# Nanobody replacements against an integral membrane protein from Mytilinidiales

Target sequence: MAAPNKILLSAAALHTLLSAAHTASGLTMFKDPAFARLPAILTKRVQAGWFEGSVFFAMLGLINYRWAHSGLADSTELGVAGLISLVCFGAGGWYAKSGDKAGGVLLTFAGLLQGVGVRSVL

Starting nanobody, numbered sequentially along the chain: DVQLVESGGGLVQAGGSLRVSCAASGRTSYVRAMGWFRQAPGKEREFVAAIKWLVGITYYADSVKGRFTISRDSAKNTVYLQMNSLKPEDTAVYYCAASFSPNSDDAYDEDEYPYWGQGTQVTVSS

The predicted pose of the binder on its target:
């Protein structure tokens, strides 16, 4: 069995940590009393969307882990890799422009790490 | 598992060209790279060229770069090595090999190729 790709293993670890950090951040953020001024349905929708984002990072961790061991199987998986890059760089740029420079840097780095990792198993 | 059948070897004069082929069958959906290695009499087997299966990125030993071209036909599960400007030192048995390793750096490493053809003789006369 070939050794797994170290770059994609690192990307998998990073996305898994981002899932945990994103979850912890949400648990703190939703204590803000500003949410009490929203109708309850809107608060619950924002909460659901935020924690769906946590699941998204977990899914990226799993996908990068599988690719570290097996590489990309077909053009559909190349499409998934492209969509991941779109989200990481797009959201990274958007957060940076909107004043969340730490979020912007972190997402951009995650996108770069995954991109280099995917390139190294092509 | 994966079976590899080479064809196209032979005798050719220096400066000439030859094309060898390798057809893969069996569990080919797991193949991530195919490559060519060669062994001259009394020498260790050495890497010649490899192609990554999904995108078709190619790798060459320095000694053949610019003269040899590896290509593939994914519909036929076949890899080709076009050898141009042949020299007597290219004389060897050429082996086709297949790898499941995802890593591009493993394309050079014969230990990452578990499946091998029987080899085809290429002889370049001066």
């Amino acid at each position: 069995m070939a050794a797994p790709n170290k770059i994609l293993l690192s990307a998998a670890a990073l996305h898994t940590l981002l899932s945990a950090a994103h979850t912890a951040s949400g648990l703190t953020m939703f204590k803000d009393p500003a949410f009490a001024r929203l109708p309850a349905i809107l608060t619950k929708r924002v909460q659901a969307g935020w924690f769906e984002g946590s699941v998204f990072f977990a899914m990226l961790g799993l996908i990068n882990y599988r690719w570290a061991h097996s590489g990309l199987a077909d053009s559909t998986e190349l499409g998934v890799a492209g969509l991941i890059s779109l989200v990481c760089f797009g959201a990274g740029g958007w957060y940076a422009k909107s004043g969340d420079k730490a979020g912007g840097v972190l997402l951009t780095f995650a996108g770069l790490l995954q991109g280099v990792g995917v390139r190294s198993v092509l | 598992d994966v079976q590899l059948v080479e064809s196209g070897g032979g005798l050719v004069q220096a400066g000439g060209s030859l094309r060898v082929s390798c057809a893969a069958s069996g569990r080919t959906s797991y193949v991530r790279a195919m490559g060519w290695f060669r062994q001259a009499p009394g020498k260790e087997r050495e890497f010649v060229a490899a192609i990554k299966w999904l995108v078709g990125i190619t790798y060459y030993a320095d000694s053949v770069k610019g003269r040899f071209t590896i290509s593939r036909d994914s519909a036929k599960n076949t890899v080709y090595l076009q050898m141009n400007s042949l020299k007597p030192e290219d004389t060897a048995v050429y082996y086709c090999a297949a790898s499941f390793s995802p890593n591009s750096d493993d394309a050079y490493d014969e230990d990452e190729y578990p499946y091998w053809g029987q080899g085809t003789q290429v002889t370049v006369s001066s």

All structures and binding outcomes below were computational predictions, and none was measured.

## Ala107→Val

The first mutant carried Ala107→Val in the binder's CDR3 loop, where alanine had no steady contact with the target. The replacement made predicted binding stronger. Valine found no lasting partner either, so the contacts did not explain the gain. This mutant became the current lead.

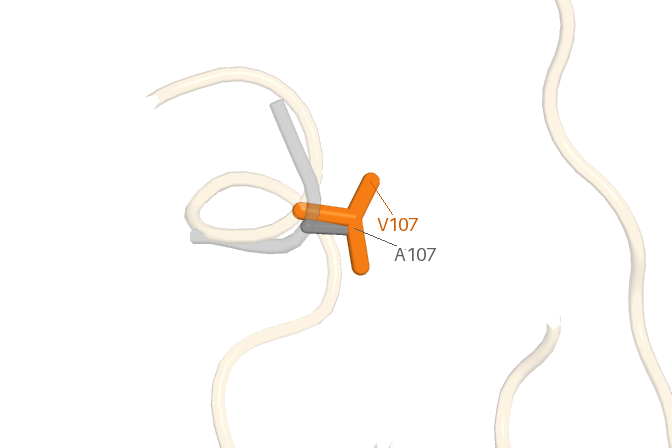
Binder replacement Ala107→Val, with the old side chain gray and the new one orange; target residues, blue in close-ups, are too distant to appear here. Dashes in these pictures mark polar contacts in a single prediction; the discussion ignores those that don't recur across predictions.

## Arg32→Lys and Pro102→Ala

Arg32→Lys in CDR1 was paired with Pro102→Ala in CDR3. The arginine had hydrogen-bonded to the backbone of target Ser70, and the proline had rested against target Ser70 and Val121. With both replacements in the sequence, predicted affinity was far lower. The complex could not be modelled reliably, which left each replacement's role unclear, and neither was kept.

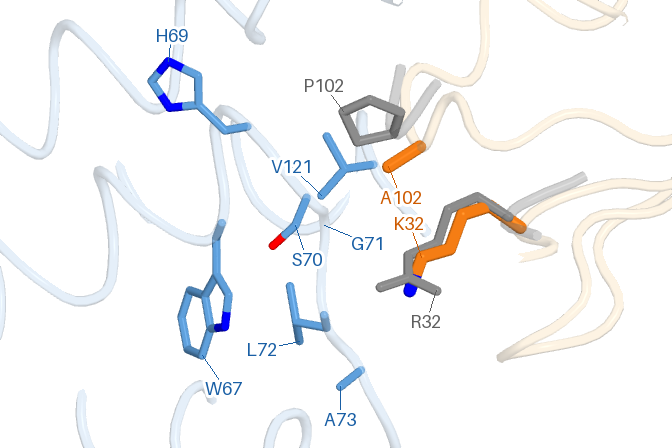
Arg32→Lys and Pro102→Ala beside target Trp67, His69 through Ala73, and Val121.

## Tyr59→Phe

Tyr59→Phe removed the hydroxyl from a CDR2 residue that had no persistent target partner. It rendered the modelled binder about as potent as the current lead. Phenylalanine also stayed unengaged, suggesting that the hydroxyl contributed little here. Tyrosine was retained.

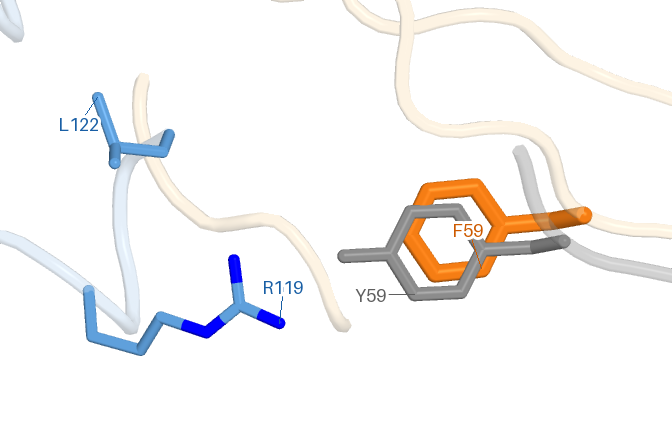
Tyr59→Phe near target Arg119 and Leu122.

## Arg32→Lys

This mutant carried Arg32→Lys alone, changing the residue bonded to the backbone of target Ser70. The lysine form was predicted to grip the target less tightly. Lysine preserved that hydrogen bond, while binder Lys52 switched its own from the backbone of target Val121 to that of Leu122. Positive charge and one bond were apparently insufficient, perhaps because arginine's broad guanidinium group fitted the site better. Arginine stayed.

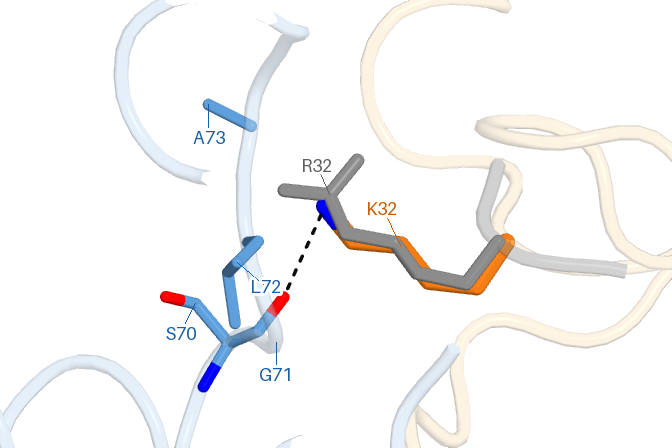
Arg32→Lys beside target Ser70, Gly71, Leu72 and Ala73.

## Ile57→Lys and Phe100→Asn

Ile57→Lys in CDR2 came with Phe100→Asn in CDR3. Isoleucine had leaned on target Leu122, whereas phenylalanine had no regular contact. Following these replacements, the complex showed improved computed binding. Neither new residue engaged the target steadily, so the gain had no evident contact explanation and could not be assigned to either alone. Both entered the current lead.

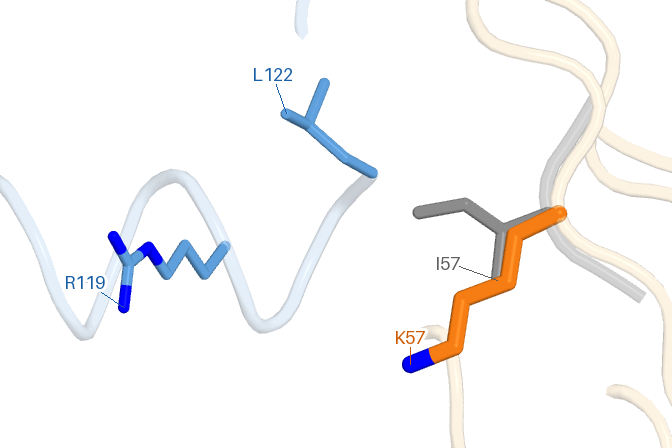
Ile57→Lys near target Arg119 and Leu122.

## Leu54→Ala

Leu54→Ala shortened a CDR2 side chain that had nestled against target loop residues Leu72 and Asp74. The mutant was expected to be a looser binder than the current lead.

Alanine touched only target Ala73, and binder Pro102 lost target Val121. Binder Arg32 and Val55 gained packing against target Ser70 and Ser75, respectively, and binder Tyr59 bonded to the backbone of target Leu122. These additions probably could not make up for leucine's larger nonpolar surface, and the mutant was dropped.

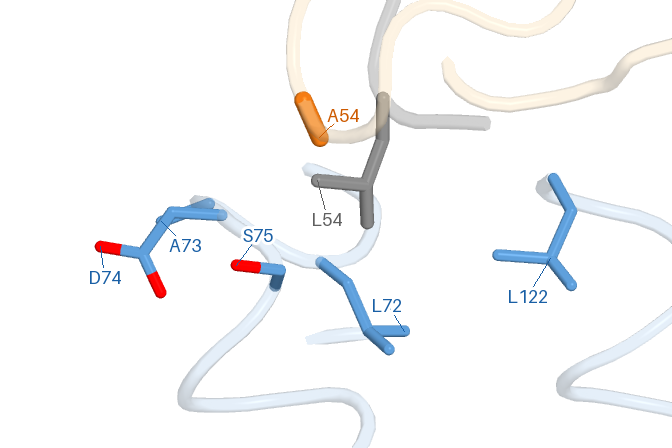
Leu54→Ala beside target Leu72 through Ser75, and Leu122.

## Leu54→Phe and Ser101→Arg

Leu54→Phe and Ser101→Arg enlarged two binder residues. Leucine had lain against target Leu72 and Asp74, while the CDR3 serine had only grazed target Ala2. The pair made predicted binding much weaker, and no dependable bound arrangement emerged. Crowding was a plausible cause, but either replacement could have been responsible. Both were discarded.

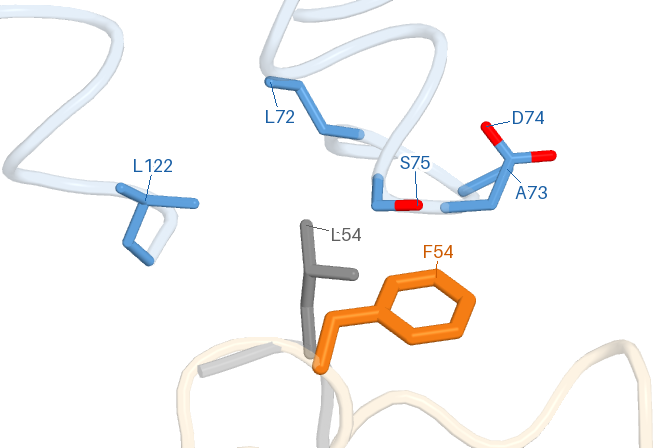
Leu54→Phe, overlaid on the earlier design's pose, beside target Leu72 through Ser75, and Leu122.

## Leu54→Asn

Leu54→Asn put a polar side chain of similar size where leucine had met target Leu72 and Asp74. Once asparagine was in place, computed affinity was lower.

Asparagine hydrogen-bonded to the backbones of target Leu72 and Val121 and touched target Ala73. Target Leu122 gained packing from binder Lys57 and a bond from binder Tyr59, but lost binder Val55. Binder Pro102 again parted from target Val121. Polar groups must shed water to pair at an interface, so the new bonds may have been worth less than the lost packing. As with alanine, the result suggested a need for substantial nonpolar surface, and leucine remained.

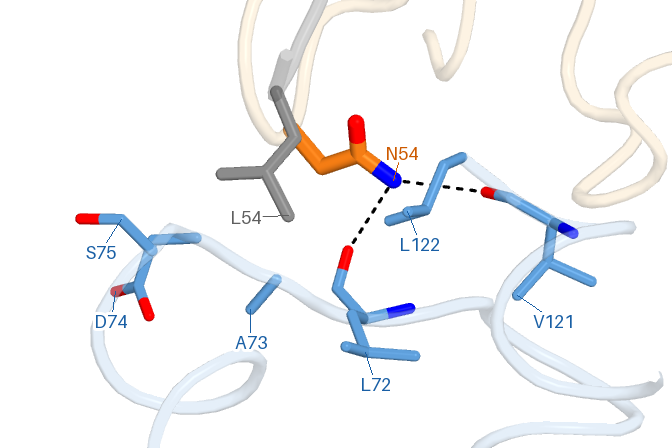
Leu54→Asn among target Leu72 through Ser75, Val121 and Leu122.

## Lys57→Phe

Lys57→Phe placed an aromatic ring where the binder's lysine had no stable contact. In the prediction, it left the binder neither clearly more nor less potent. The ring settled against target Arg119 and Leu122, but packing from this position seemed to add little. Lysine was kept.

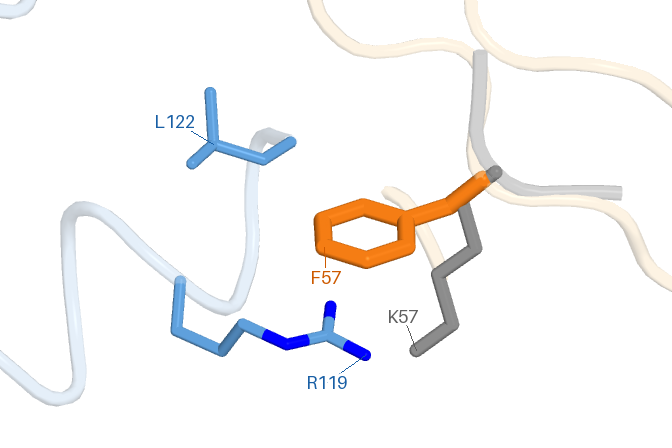
Lys57→Phe beside target Arg119 and Leu122.

## Lys52→Arg

Lys52→Arg altered a CDR2 residue that had bonded to the backbone of target Val121 and pressed against target Leu122. The arginine form was predicted to grip more tightly. It preserved both contacts and added a hydrogen bond to the Leu122 backbone. Guanidinium offers several donors in one plane, which probably let it hold the last two residues of the target chain together. The replacement joined the current lead.

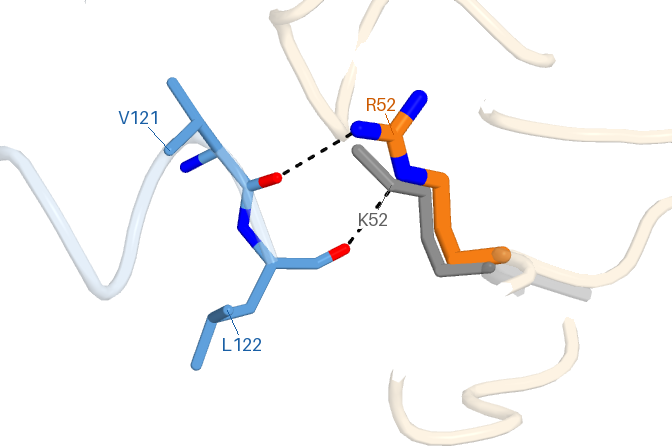
Lys52→Arg beside target Val121 and Leu122.

## Ser29→Asn

Ser29→Asn changed a CDR1 residue without a regular target partner. Following the replacement, modelled binding was essentially unchanged. Asparagine likewise seemed to lie out of reach and was not adopted.

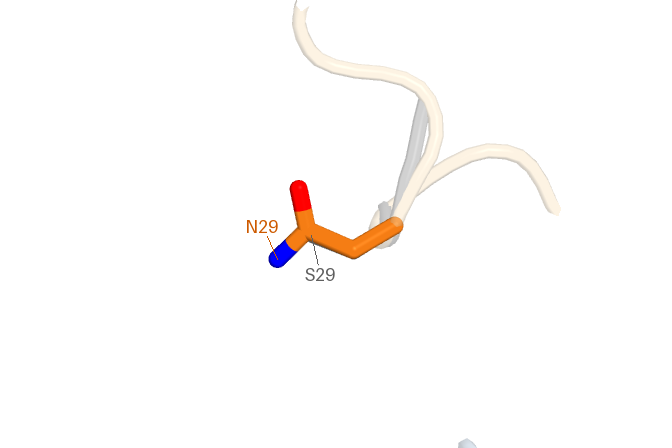
Ser29→Asn, with no target residue near enough to draw.

## Asp105→Glu

Asp105→Glu lengthened an acidic CDR3 side chain that had no sustained target contact. The mutant was expected to bind neither appreciably tighter nor looser than the current lead. The extra methylene brought no new partner, which probably explained the similarity. Aspartate stayed.

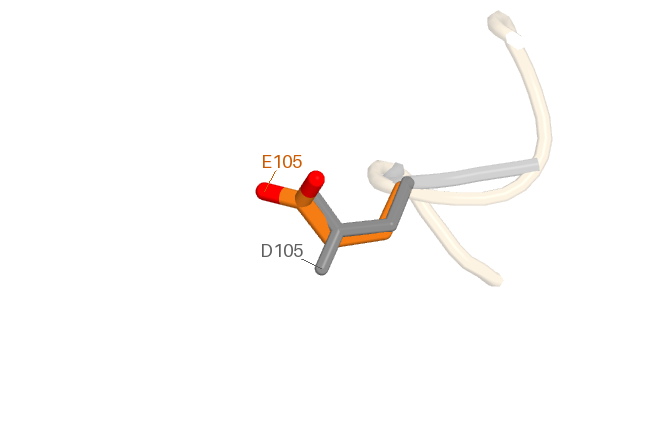
Asp105→Glu, with no target residue in drawing range.

## Val31→Thr

Val31→Thr introduced a hydroxyl at a CDR1 position that had not steadily touched the target. It made little difference to predicted binding. Threonine remained unengaged, and binder Ser104 lost its bond to the backbone of target Leu122, apparently at little cost. Valine was retained.

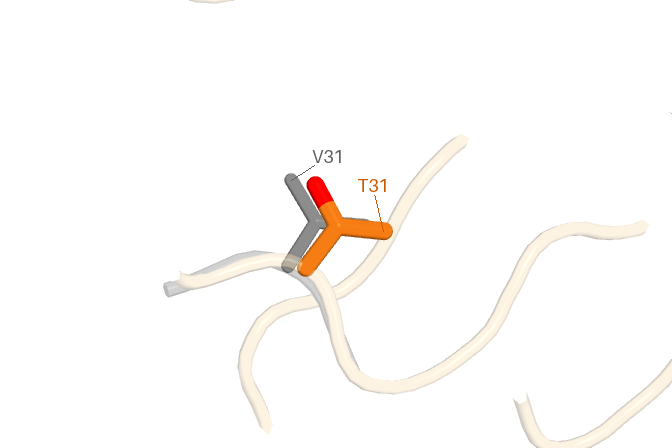
Val31→Thr, with no target residue close enough to appear.

## Glu112→Ala

Glu112→Ala trimmed a CDR3 residue that had rested on target Ala2. With alanine in the sequence, expected affinity was about the same. The contact disappeared, suggesting that it had been dispensable. The current lead kept glutamate.

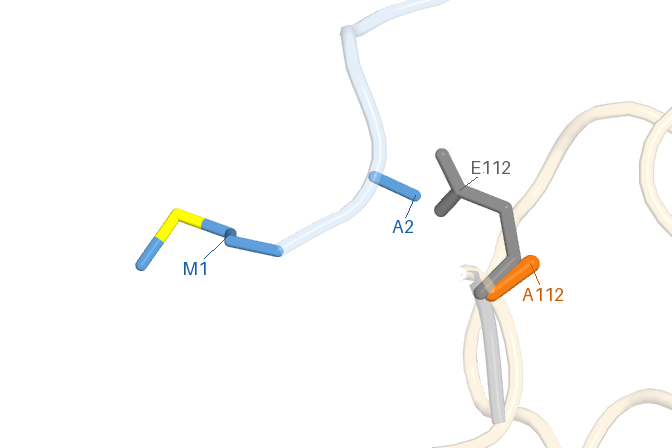
Glu112→Ala near target Met1 and Ala2.

## Ser104→Arg

Ser104→Arg replaced a CDR3 serine that had shared a backbone-to-backbone hydrogen bond with target Ser120 and made further bonds to the backbones of target Ser120 and Leu122. The arginine form gripped about as tightly in the model.

The bond between backbones survived. Arginine lay against target Ser120 and Leu122 and bonded to the backbone of target Arg119, but also approached that residue's positive charge. Repulsion and the lost serine bonds may have offset the new contacts. Serine remained.

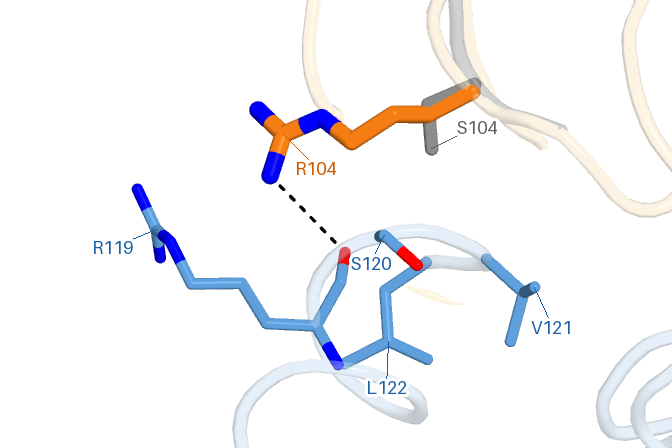
Ser104→Arg beside target Arg119, Ser120, Val121 and Leu122.

## Ser101→Ala

Ser101→Ala removed the hydroxyl from a binder residue that had just brushed target Ala2. Afterwards, the complex showed roughly unchanged computed binding. Alanine made the same glancing contact, and the bond from binder Ser104 to target Leu122 again vanished without evident penalty. The hydroxyl seemed unimportant, and the mutant was not carried forward.

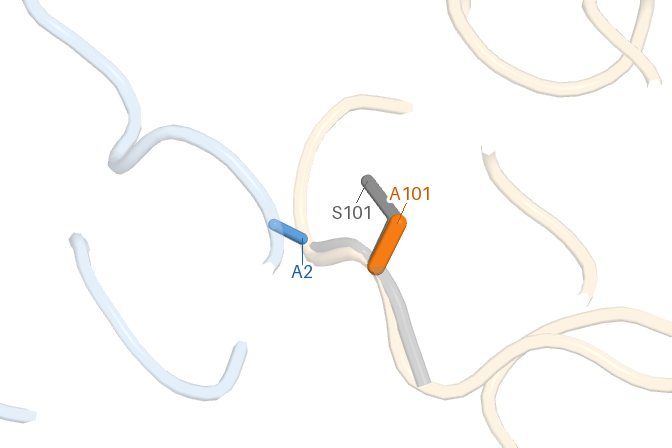
Ser101→Ala near target Ala2.

## Arg32→Ser

Arg32→Ser shortened the CDR1 residue that had bonded to the backbone of target Ser70 and lain against target Ala73. The mutant was predicted to be a far looser binder than the current lead. Serine held neither contact, and binder Ser104 lost its bond to target Leu122. Because that latter loss had been tolerated elsewhere, serine's short reach was the likelier cause. Arginine was kept.

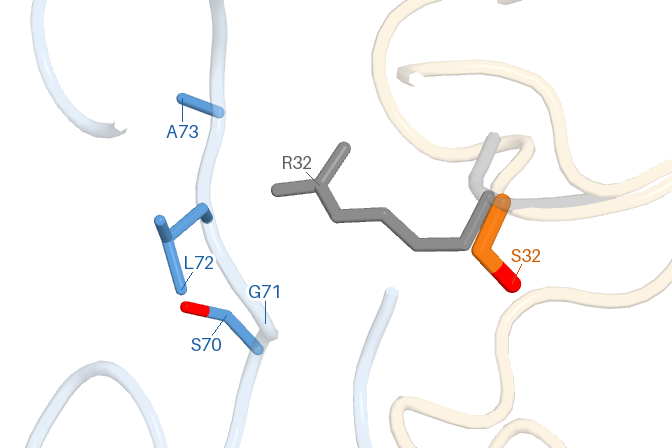
Arg32→Ser near target Ser70, Gly71, Leu72 and Ala73.

## The design with Lys52→Arg, Ile57→Lys, Phe100→Asn and Ala107→Val

The best design overall carried these four replacements. Its predicted binding was far stronger than the starting nanobody's, with moderate confidence in the modelled interface.

Final sequence: DVQLVESGGGLVQAGGSLRVSCAASGRTSYVRAMGWFRQAPGKEREFVAAIRWLVGKTYYADSVKGRFTISRDSAKNTVYLQMNSLKPEDTAVYYCAASNSPNSDDVYDEDEYPYWGQGTQVTVSS

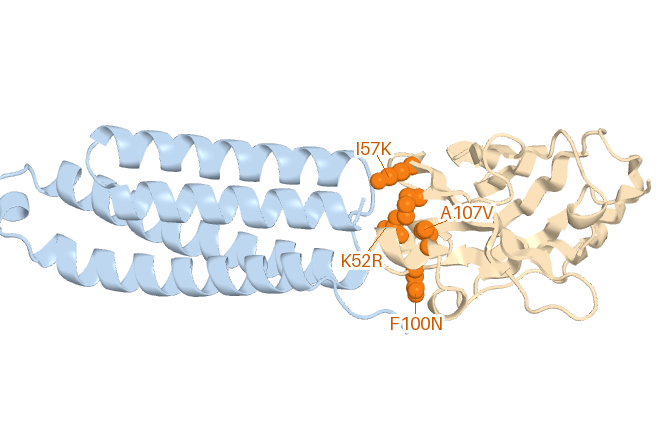
The whole final complex, with the target pale blue, the binder pale orange and the side chains that differ from the start as orange spheres.

## What the predictions favored

The predictions favored a binder that hydrogen-bonded to the target's accessible backbone and packed nonpolar side chains alongside. Arginine was preferred over lysine both at binder position 32, facing target Ser70, and at 52, facing target Val121 and Leu122. Leucine was preferred at binder position 54, against target Leu72, Asp74 and Leu78.

Binder Val55 covered target Leu122, and binder Asn103 bonded to target Ala3 and Asn5, though neither was varied. Binder Pro102, against target Ala68 through Ser70, was never changed alone. Binder position 104 held target Ser120 through its backbone with either serine or arginine. Binder Val107 and the Lys57–Asn100 pair were also favored, for reasons the contacts did not reveal.

The predictions argued against shortening binder Arg32, making position 54 small or polar, and combining Phe54 with Arg101 or Lys32 with Ala102. Added contacts alone were an unreliable guide to stronger predicted binding.